# Reading an antibody interface on a STAS/SEC14 domain

The binder covers a mostly helical surface of a STAS/SEC14 domain-containing protein from Desulfovibrionaceae. One stretch of this surface presents arginines among hydrophobic side chains, while another is rich in acidic residues. All structures and binding effects described here are computed, and none has been measured.

Target sequence: MSFDLLFEIRDGYVVGVVTGVIDTPEELLRKIRTMVHKGLDSHLTRFLMDERGLELRLDPHDIIQVADLLEEHNIQSMGGRSACLCNPRLMEQYRACETVYHNRSLSYRVFEREEEAVAWLMR

Starting antibody Fv: VH: QVQLVESGGGLVQPGGSLRLSCAASGFILEVYNMSWVRQAPGKGLEWVSAILWFVDKTYYADSVKGRFTISRDNSKNTLYLQMNSLRAEDTAVYYCARISRRRSSGVWLAVWGQGTLVTVSS VL: QSALTQPASVSGSPGQSITISCTGTSSDVERYKYVSWYQQHPGKAPKLMIYGNSKRASGVSNRFSGSKSGNTASLTISGLQAGDEADYYCSSAPPGSYVIVFGTGTKVEIK

Predicted structure:
């Protein structure tokens, strides 16, 4: 396990704090699956994922593979919404994820500031 | 090279049990949806079961519900089919297959094993 | 009754074209919107030929083409060759489902 994931439940959304390294598509899929399962257990479909302590070591091909597997699992039909806070150094990589996920009908956006992320998440 | 190899078929008496294995190579089985499909001698293809990783769901054809259990062992990269209370009509070649899905293309079975024969006879 | 019905057999001469039909028995045309096709030679596992109604699987000859209109999907084999003599199955699943159904199967014979 190259990453740690801690959850906190807030009024109307789940907060996940992710630290460590993700360097395979399978690890990213496991992180997303764990997040979704926490939402199902809590009856929540809105997620604030604080990934500022996460080093995401995936290239564009890896992100496409993850998005394709999420589509194979029909995750877009669950109607969830996820806002992400990332390490600013990785912002370009995280913005590329927005496009890939959007093209597969996944509601996902990246923010620098928590206040903006929560505002988008709850509207 | 992506490959699926079934094993564990054989001759078994009615009411008996058998566990089929499907070893995967060239991919991480854990993160894929998987299926069993069977074919009785001289007959068509019949879907048997599916296992979904992401939502932890399993599905069975009505003809096998309550008797068959699909499972996997991720540490061995292997899919299983536990078959109990076997009947003569369960005699078939059993294939494992990897499920693919896209919104614009539906569901299909892109990767198949070679099959393993199960014969249920006195 | 199978949810997807195919003719029991179709025959053609070498070099000709044939078409195999696959018809859904449900009046809801969205129930089996996307069809895949499999070729199976005797004693062998099925092989994916077409998915998503018309998309050719990797390594499959362009002599194989698929289409769908309403409740009927079609597999067309042009330039028939001896190696095309096999059983052919269509397959689908309802929207959002992983419960797969197969068609009744069609034996292709070369005369």
């Amino acid at each position: 396990m190259s990453f740690d994931l801690l959850f906190e439940i807030r009024d109307g959304y789940v907060v996940g704090v992710v630290t460590g390294v993700i360097d395979t598509p399978e690890e990213l899929l496991r992180k997303i699956r764990t997040m979704v399962h926490k939402g199902l257990d809590s009856h929540l479909t809105r997620f604030l994922m604080d990934e500022r302590g996460l080093e995401l070591r995936l290239d564009p091909h890896d992100i496409i593979q993850v998005a394709d597997l999420l589509e194979e699992h029909n995750i877009q039909s669950m109607g969830g919404r996820s806002a992400c806070l990332c390490n600013p150094r990785l912002m370009e990589q995280y913005r590329a994820c927005e496009t890939v996920y959007h093209n597969r009908s996944l509601s996902y956006r990246v923010f620098e500031r928590e206040e903006e992320a929560v505002a988008w998440l709850m509207r | 090279q992506v490959q699926l190899v079934e094993s564990g078929g054989g001759l078994v008496q009615p009411g008996g049990s058998l566990r089929l294995s499907c070893a995967a190579s060239g991919f991480i089985l854990e993160v894929y949806n998987m299926s069993w499909v069977r074919q009785a001698p001289g007959k068509g293809l019949e879907w048997v079961s599916a296992i979904l990783w992401f939502v932890d769901k399993t599905y069975y054809a009505d003809s096998v519900k309550g008797r068959f259990t699909i499972s996997r062992d991720n540490s061995k990269n292997t899919l299983y089919l536990q078959m109990n209370s076997l009947r003569a009509e369960d005699t078939a070649v059993y294939y494992c297959a990897r499920i693919s899905r896209r919104r614009s293309s539906g569901v299909w079975l892109a990767v198949w094993g070679q099959g393993t024969l199960v014969t249920v006879s006195s | 009754q199978s949810a997807l019905t195919q003719p029991a057999s179709v025959s053609g001469s070498p070099g000709q074209s044939i078409t195999i039909s696959c018809t859904g028995t449900s009046s809801d045309v969205e129930r089996y919107k996307y069809v895949s096709w499999y070729q199976q030679h005797p004693g062998k596992a099925p092989k994916l030929m077409i998915y998503g109604n018309s998309k050719r699987a990797s390594g499959v000859s362009n002599r194989f083409s698929g289409s769908k209109s309403g409740n009927t999907a079609s597999l067309t084999i042009s330039g028939l060759q001896a190696g095309d003599e096999a059983d052919y199955y269509c397959s689908s699943a309802p929207p959002g489902s992983y419960v797969i159904v197969f068609g009744t199967g069609t034996k292709v014979e070369i005369k």

H: and L: mark the binder's heavy and light chains, and residues without a prefix belong to the target. Numbering is sequential along each chain, with no antibody scheme applied. Each variant is made from, and compared with, the reference, meaning the best design so far.

## The CDR-L3 and CDR-H1 contacts

L:Y98I replaces a CDR-L3 tyrosine that hydrogen-bonds to the backbone of E72. Predicted affinity holds about level, and the reference stays. Isoleucine makes no lasting contact, so this hydrogen bond seems dispensable in the starting design.

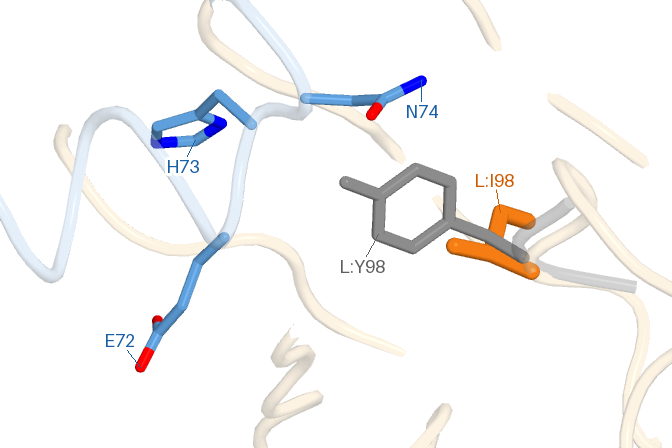
L:Y98I near E72, H73 and N74, with the old side chain gray, the new one orange and target residues blue. Throughout, dashed lines are the polar contacts of just the one model drawn; a bond that most other predictions lack is treated as absent in the text.

H:I28V shortens a CDR-H1 side chain that rests against E26. The variant comes out ahead in the prediction and becomes the reference. Valine keeps the same contact, so the contacts do not explain the gain.

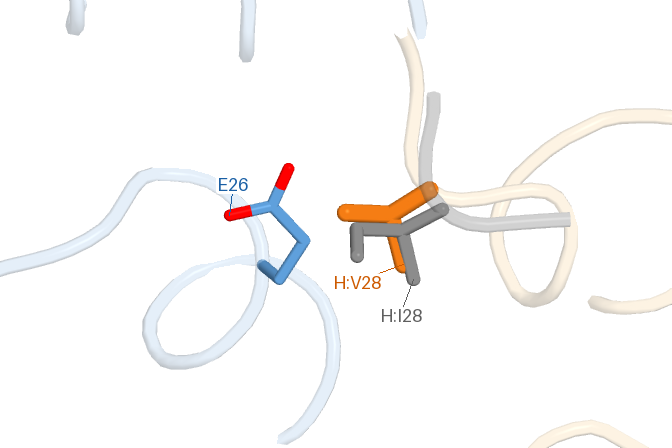
H:I28V beside E26.

H:V31L alters a residue that lies against E26 and L29 and hydrogen-bonds to H73 through its backbone. Predicted affinity falls sharply. Leucine retains these contacts, but H:V28 leaves E26, H:W53 leaves R30, and H:F54 loses its backbone bond to R33. H:R72 also approaches the like-charged R33. The longer side chain probably disturbs the seating of its neighbors.

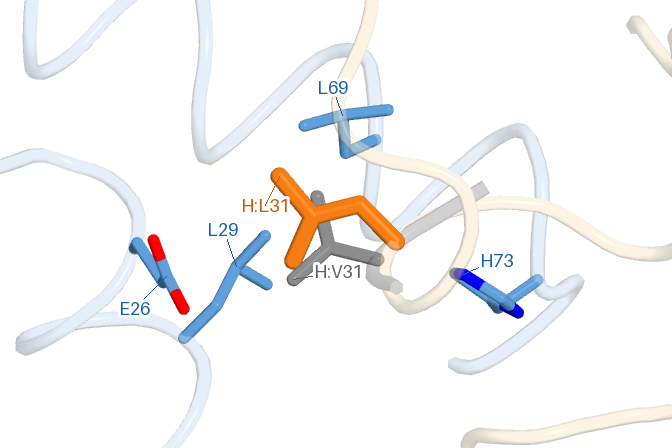
H:V31L with E26, L29, L69 and H73.

## CDR-H3 and the CDR-H2 patch

H:R102K exchanges a CDR-H3 arginine that touches D68, E71 and E72 and forms salt bridges with D68 and E72. The prediction is essentially unchanged, and arginine is retained. Lysine touches only E71. A positive charge near this acidic stretch may matter more than any particular salt bridge.

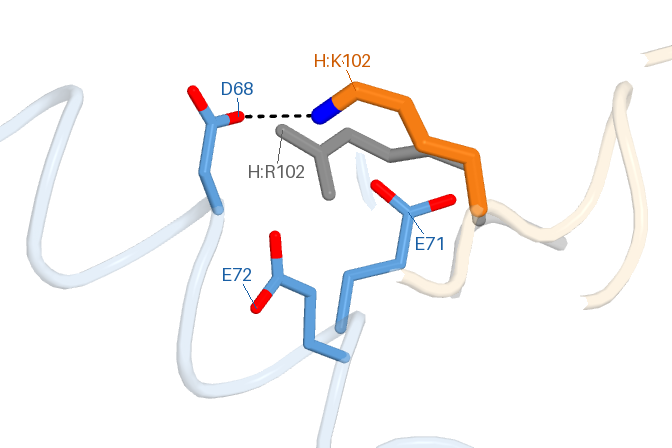
H:R102K facing D68, E71 and E72.

H:F54L/H:S104D pairs replacements in CDR-H2 and CDR-H3. The phenylalanine sits among I32, R33, V36, L70, H73 and I75, with backbone bonds to R33 and H37, while the serine has no regular partner. Predicted affinity rises, and both replacements enter the reference.

Leucine gives up I32, L70 and the bond to R33, and aspartate stays out of contact. Meanwhile H:V55 reaches M78, and L:Y98 gains a bond to the N74 backbone. A small resettling of the interface may help, but neither replacement can be credited alone.

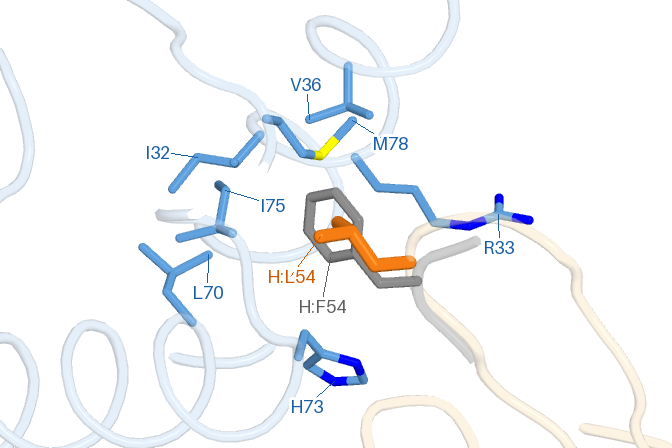
H:F54L among I32, R33, V36, L70, H73, I75 and M78.

H:R102T/L:Y98N changes the arginine, now touching E71 and salt-bridged to D68, and the tyrosine, now bonded to the E72 and N74 backbones. This variant comes out far behind in the prediction. Neither new residue engages the target. Although H:V28 and H:E30 gain contacts, H:V31, H:Y32 and H:N33 lose their holds on H73, L69 and E72, respectively. Removing the charge and the ring together plausibly loosens this side of the interface.

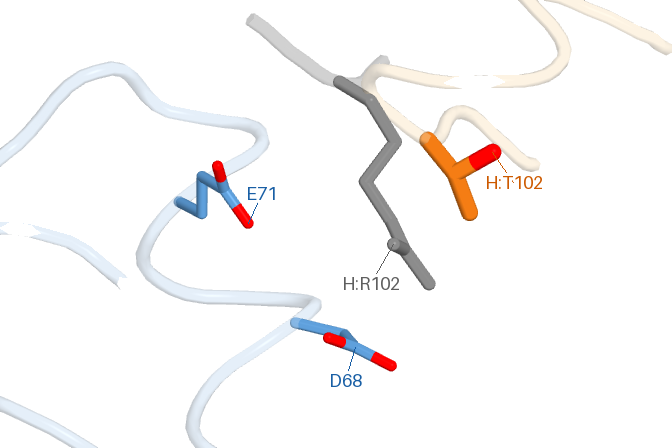
H:R102T near D68 and E71.

H:S100A/H:R101Y/H:V107T reworks CDR-H3. The serine grazes E72, and the valine has no consistent contact. The arginine lies against E72 and N74 and hydrogen-bonds to N74 and the E71 backbone. The combination comes out ahead in the prediction and is carried forward whole.

Alanine still grazes E72, and threonine remains out of contact. Tyrosine covers E72 and N74 without the hydrogen bonds. H:R102 gains a salt bridge to E71 and L:Y98 meets H73, while H:V55 leaves M78. A flat ring may suit this surface, though this variant cannot separate the replacements.

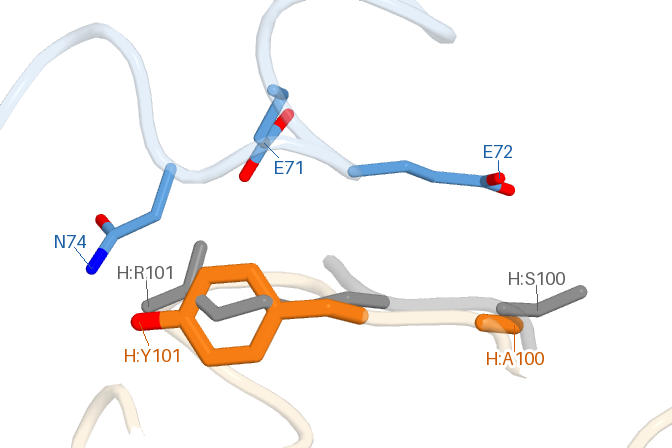
H:R101Y and H:S100A with E71, E72 and N74.

## Around E72, H73 and N74

H:E30Y/H:N33Q replaces the CDR-H1 glutamate that forms a salt bridge with R30 and the asparagine that hydrogen-bonds to H73. Predicted affinity falls steeply. Tyrosine only brushes E26 and R30, while glutamine leans on H73 and bonds to the E72 backbone instead. H:V31 loses E26, and L:Y98 loses H73 and N74. The missing charge pair, the longer amide or both could be responsible.

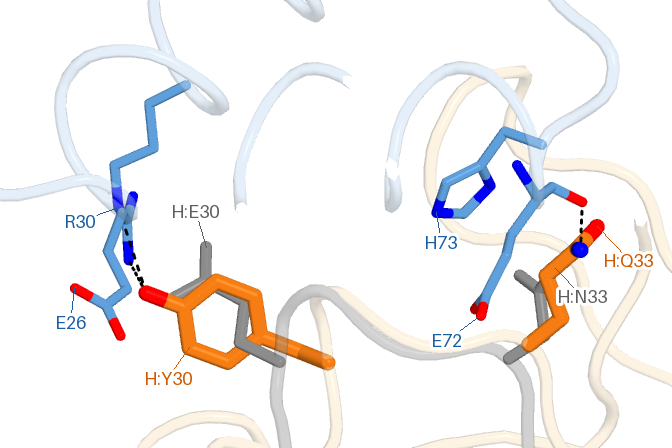
H:E30Y and H:N33Q with E26, R30, E72 and H73.

H:Y32W/H:Y101V changes the tyrosine against L69 and the one covering E72 and N74. In the prediction, the pair comes out far behind. The binder cannot be placed reliably, so its new contacts are unknown. Crowding by tryptophan and loss of coverage with valine are both possible causes.

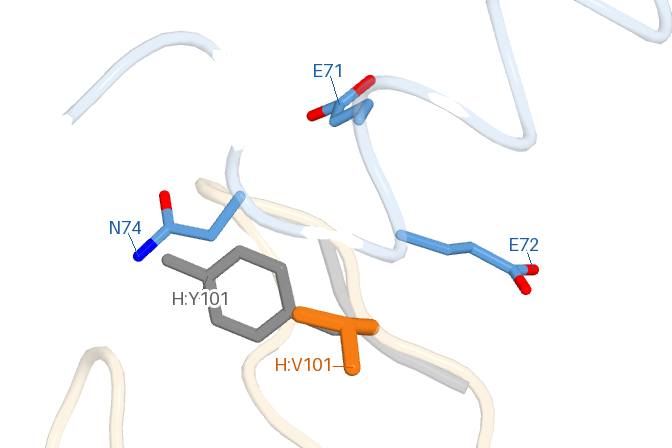
H:Y101V near E71, E72 and N74, with the variant laid onto the reference pose.

H:Y101L/L:Y98I removes the ring over E72 and N74, along with the ring that touches H73 and bonds to the E72 and N74 backbones. A large fall in predicted affinity follows. Leucine reaches only E72, isoleucine engages nothing, and H:V31, H:W53 and H:R102 each lose a contact. Since L:Y98I alone is neutral in the starting design, suspicion falls on H:Y101L, although L:Y98 has more partners now and may matter more.

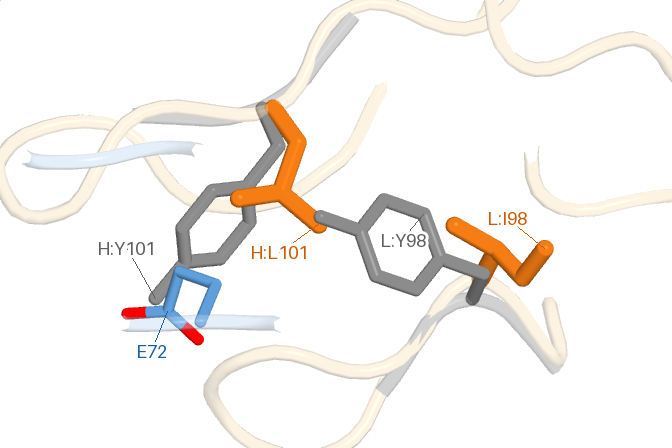
H:Y101L and L:Y98I near E72, with the old binder laid onto the new pose.

H:Y101Q changes only the tyrosine lying across E72 and N74. Predicted affinity falls a long way, and the modelled placement becomes too uncertain to read contacts from. The loss belongs to this position alone, and it suggests that a flexible amide cannot supply the broad surface of the ring.

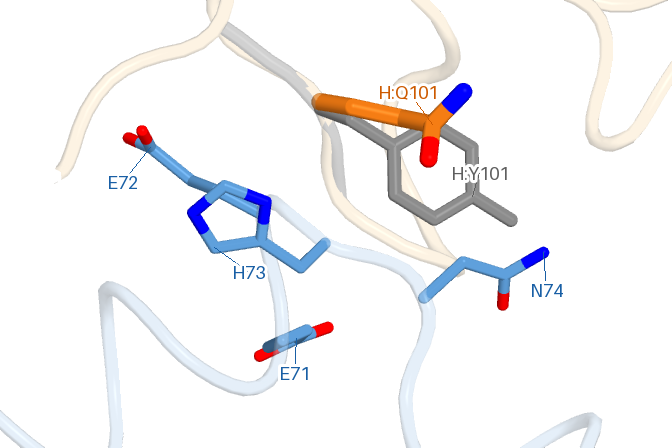
H:Y101Q near E71, E72, H73 and N74, with the variant laid onto the reference pose.

L:G96H adds a side chain where a CDR-L3 glycine just skims N74. The variant comes out behind in the prediction. Histidine forms a hydrogen bond to N74, but L:Y98 loses H73 and N74, and H:R103 loses its backbone bond to E71. The new bond apparently fails to repay the disturbance around it.

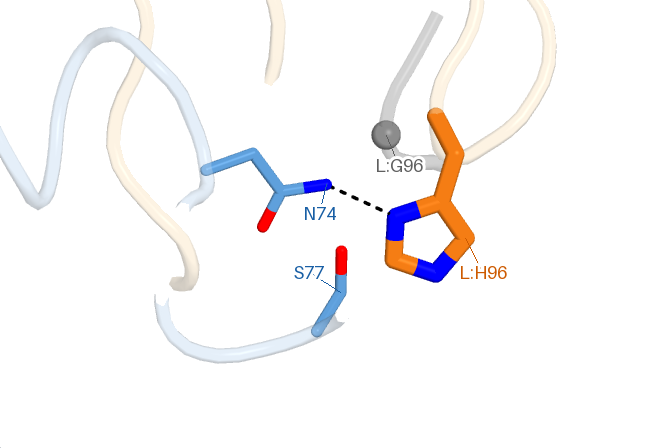
L:G96H beside N74 and S77.

## Across the heavy- and light-chain loops

H:L54F restores phenylalanine where leucine contacts R33, V36, H73 and I75 and makes a backbone bond to H37. Predicted affinity hardly moves, so leucine stays. The ring regains I32, L70 and the backbone bond to R33, while L:Y98 loses H73 and N74. These effects may cancel, and the patch appears to accept either hydrophobic residue.

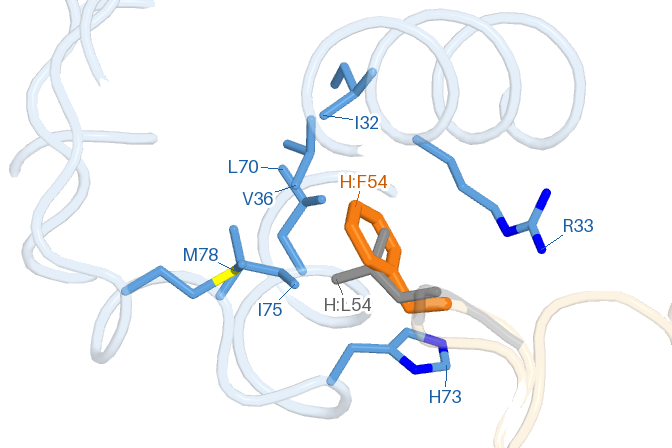
H:L54F among I32, R33, V36, L70, H73, I75 and M78.

H:R102I/L:G96S replaces the arginine salt-bridged to E71 and the glycine beside N74. Predicted affinity falls. Neither new side chain finds a stable partner, H:R103 loses E71 and Q76, and L:Y98 loses H73. Both the lost charge and the lost glycine are plausible causes, consistent with the other variants at these positions.

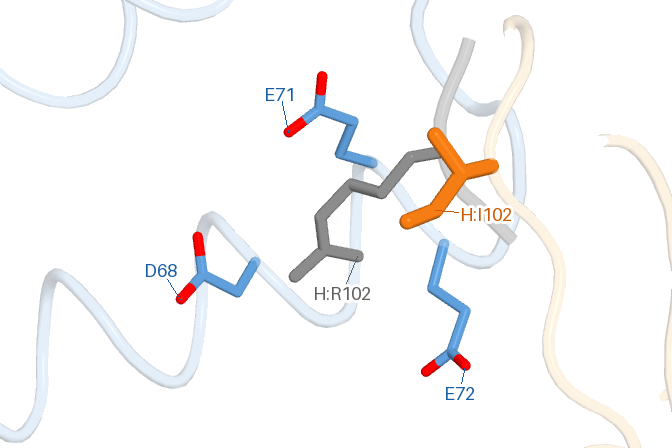
H:R102I facing D68, E71 and E72.

H:L54F/H:Y101R returns to the starting residues at the leucine in the V36 and I75 patch and the tyrosine over E72 and N74. This pair comes out behind in the prediction. Phenylalanine recovers its wider contacts, but arginine touches only E72. H:R102 loses its salt bridge, and L:Y98 again loses H73 and N74. Because H:L54F alone is neutral on this reference, H:Y101R is the likely cost.

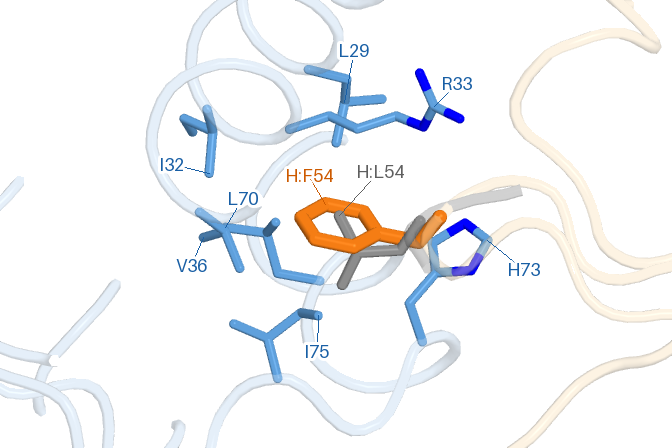
H:L54F with L29, I32, R33, V36, L70, H73 and I75.

H:V28Y/H:V31L/L:Y98H replaces the valine against E26, the valine touching E26, L29 and H73, and the tyrosine along E72 to N74. Predicted affinity falls heavily. The binder shifts, leaving H:Y28 grazing R30, H:L31 against E26, L29 and R30, and L:H98 against only E72. H:L54 gains a backbone bond to H73, but H:Y32 loses L69, H:N33 loses H73, and H:W53 loses R30. H:V31L is costly by itself in an earlier reference and probably contributes, while the other effects remain unresolved.

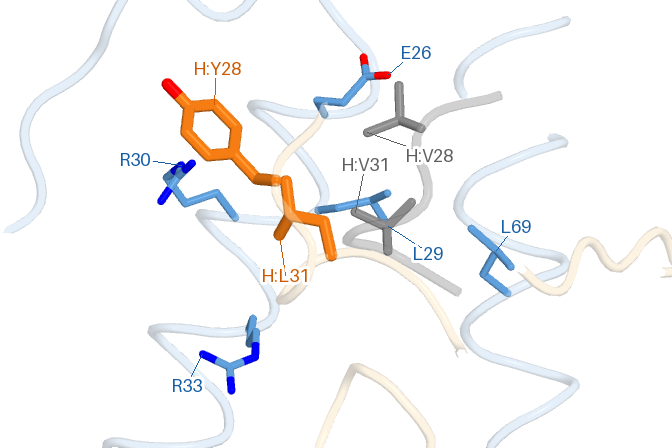
H:V28Y and H:V31L with E26, L29, R30, R33 and L69.

## What the target wants

The best design carries H:I28V/H:F54L/H:S100A/H:R101Y/H:S104D/H:V107T and keeps the starting light chain. It comes out far ahead of the start in the prediction, with a confidently modelled interface.

Final antibody Fv: VH: QVQLVESGGGLVQPGGSLRLSCAASGFVLEVYNMSWVRQAPGKGLEWVSAILWLVDKTYYADSVKGRFTISRDNSKNTLYLQMNSLRAEDTAVYYCARIAYRRDSGTWLAVWGQGTLVTVSS VL: QSALTQPASVSGSPGQSITISCTGTSSDVERYKYVSWYQQHPGKAPKLMIYGNSKRASGVSNRFSGSKSGNTASLTISGLQAGDEADYYCSSAPPGSYVIVFGTGTKVEIK

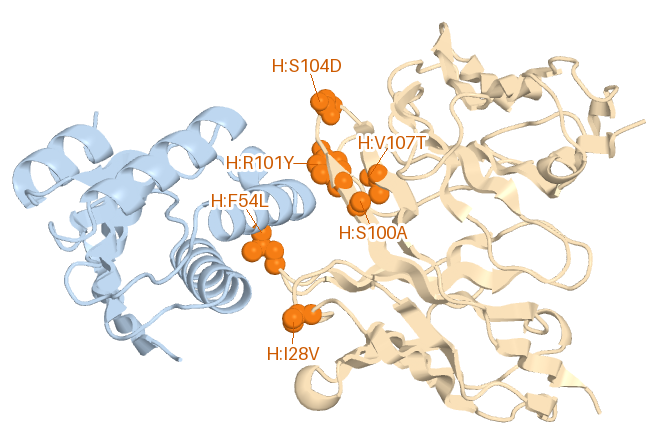
The final complex, with the target pale blue, the binder pale orange and side chains that differ from the start shown as orange spheres.

Against E26 and L29, the predictions favor compact valines at H:28 and H:31. They accept leucine or phenylalanine at H:54 in the patch around V36 and I75. The favored design also pairs H:E30 with R30 and H:D56 with R33, rests H:W53 across L29, R30, R33 and H73, sets H:Y32 against L69, and bonds H:N33 to H73. None of these last residues is tested alone.

Along E71 to N74, the clearest predicted preference is tyrosine at H:101, which outperforms glutamine and probably arginine. The predictions also favor glycine at L:96 and appear to favor a positive side chain at H:102, next to the backbone bond from H:R103 to E71. Tyrosine at L:98 is a sensible default, though its necessity is unproven.

The predictions argue against enlarging H:31, adding bulk at L:96, removing the H:101 ring and, less certainly, neutralizing H:102. On this surface, they favor side chains that leave their neighbors' contacts intact over those that add a contact at a neighbor's expense.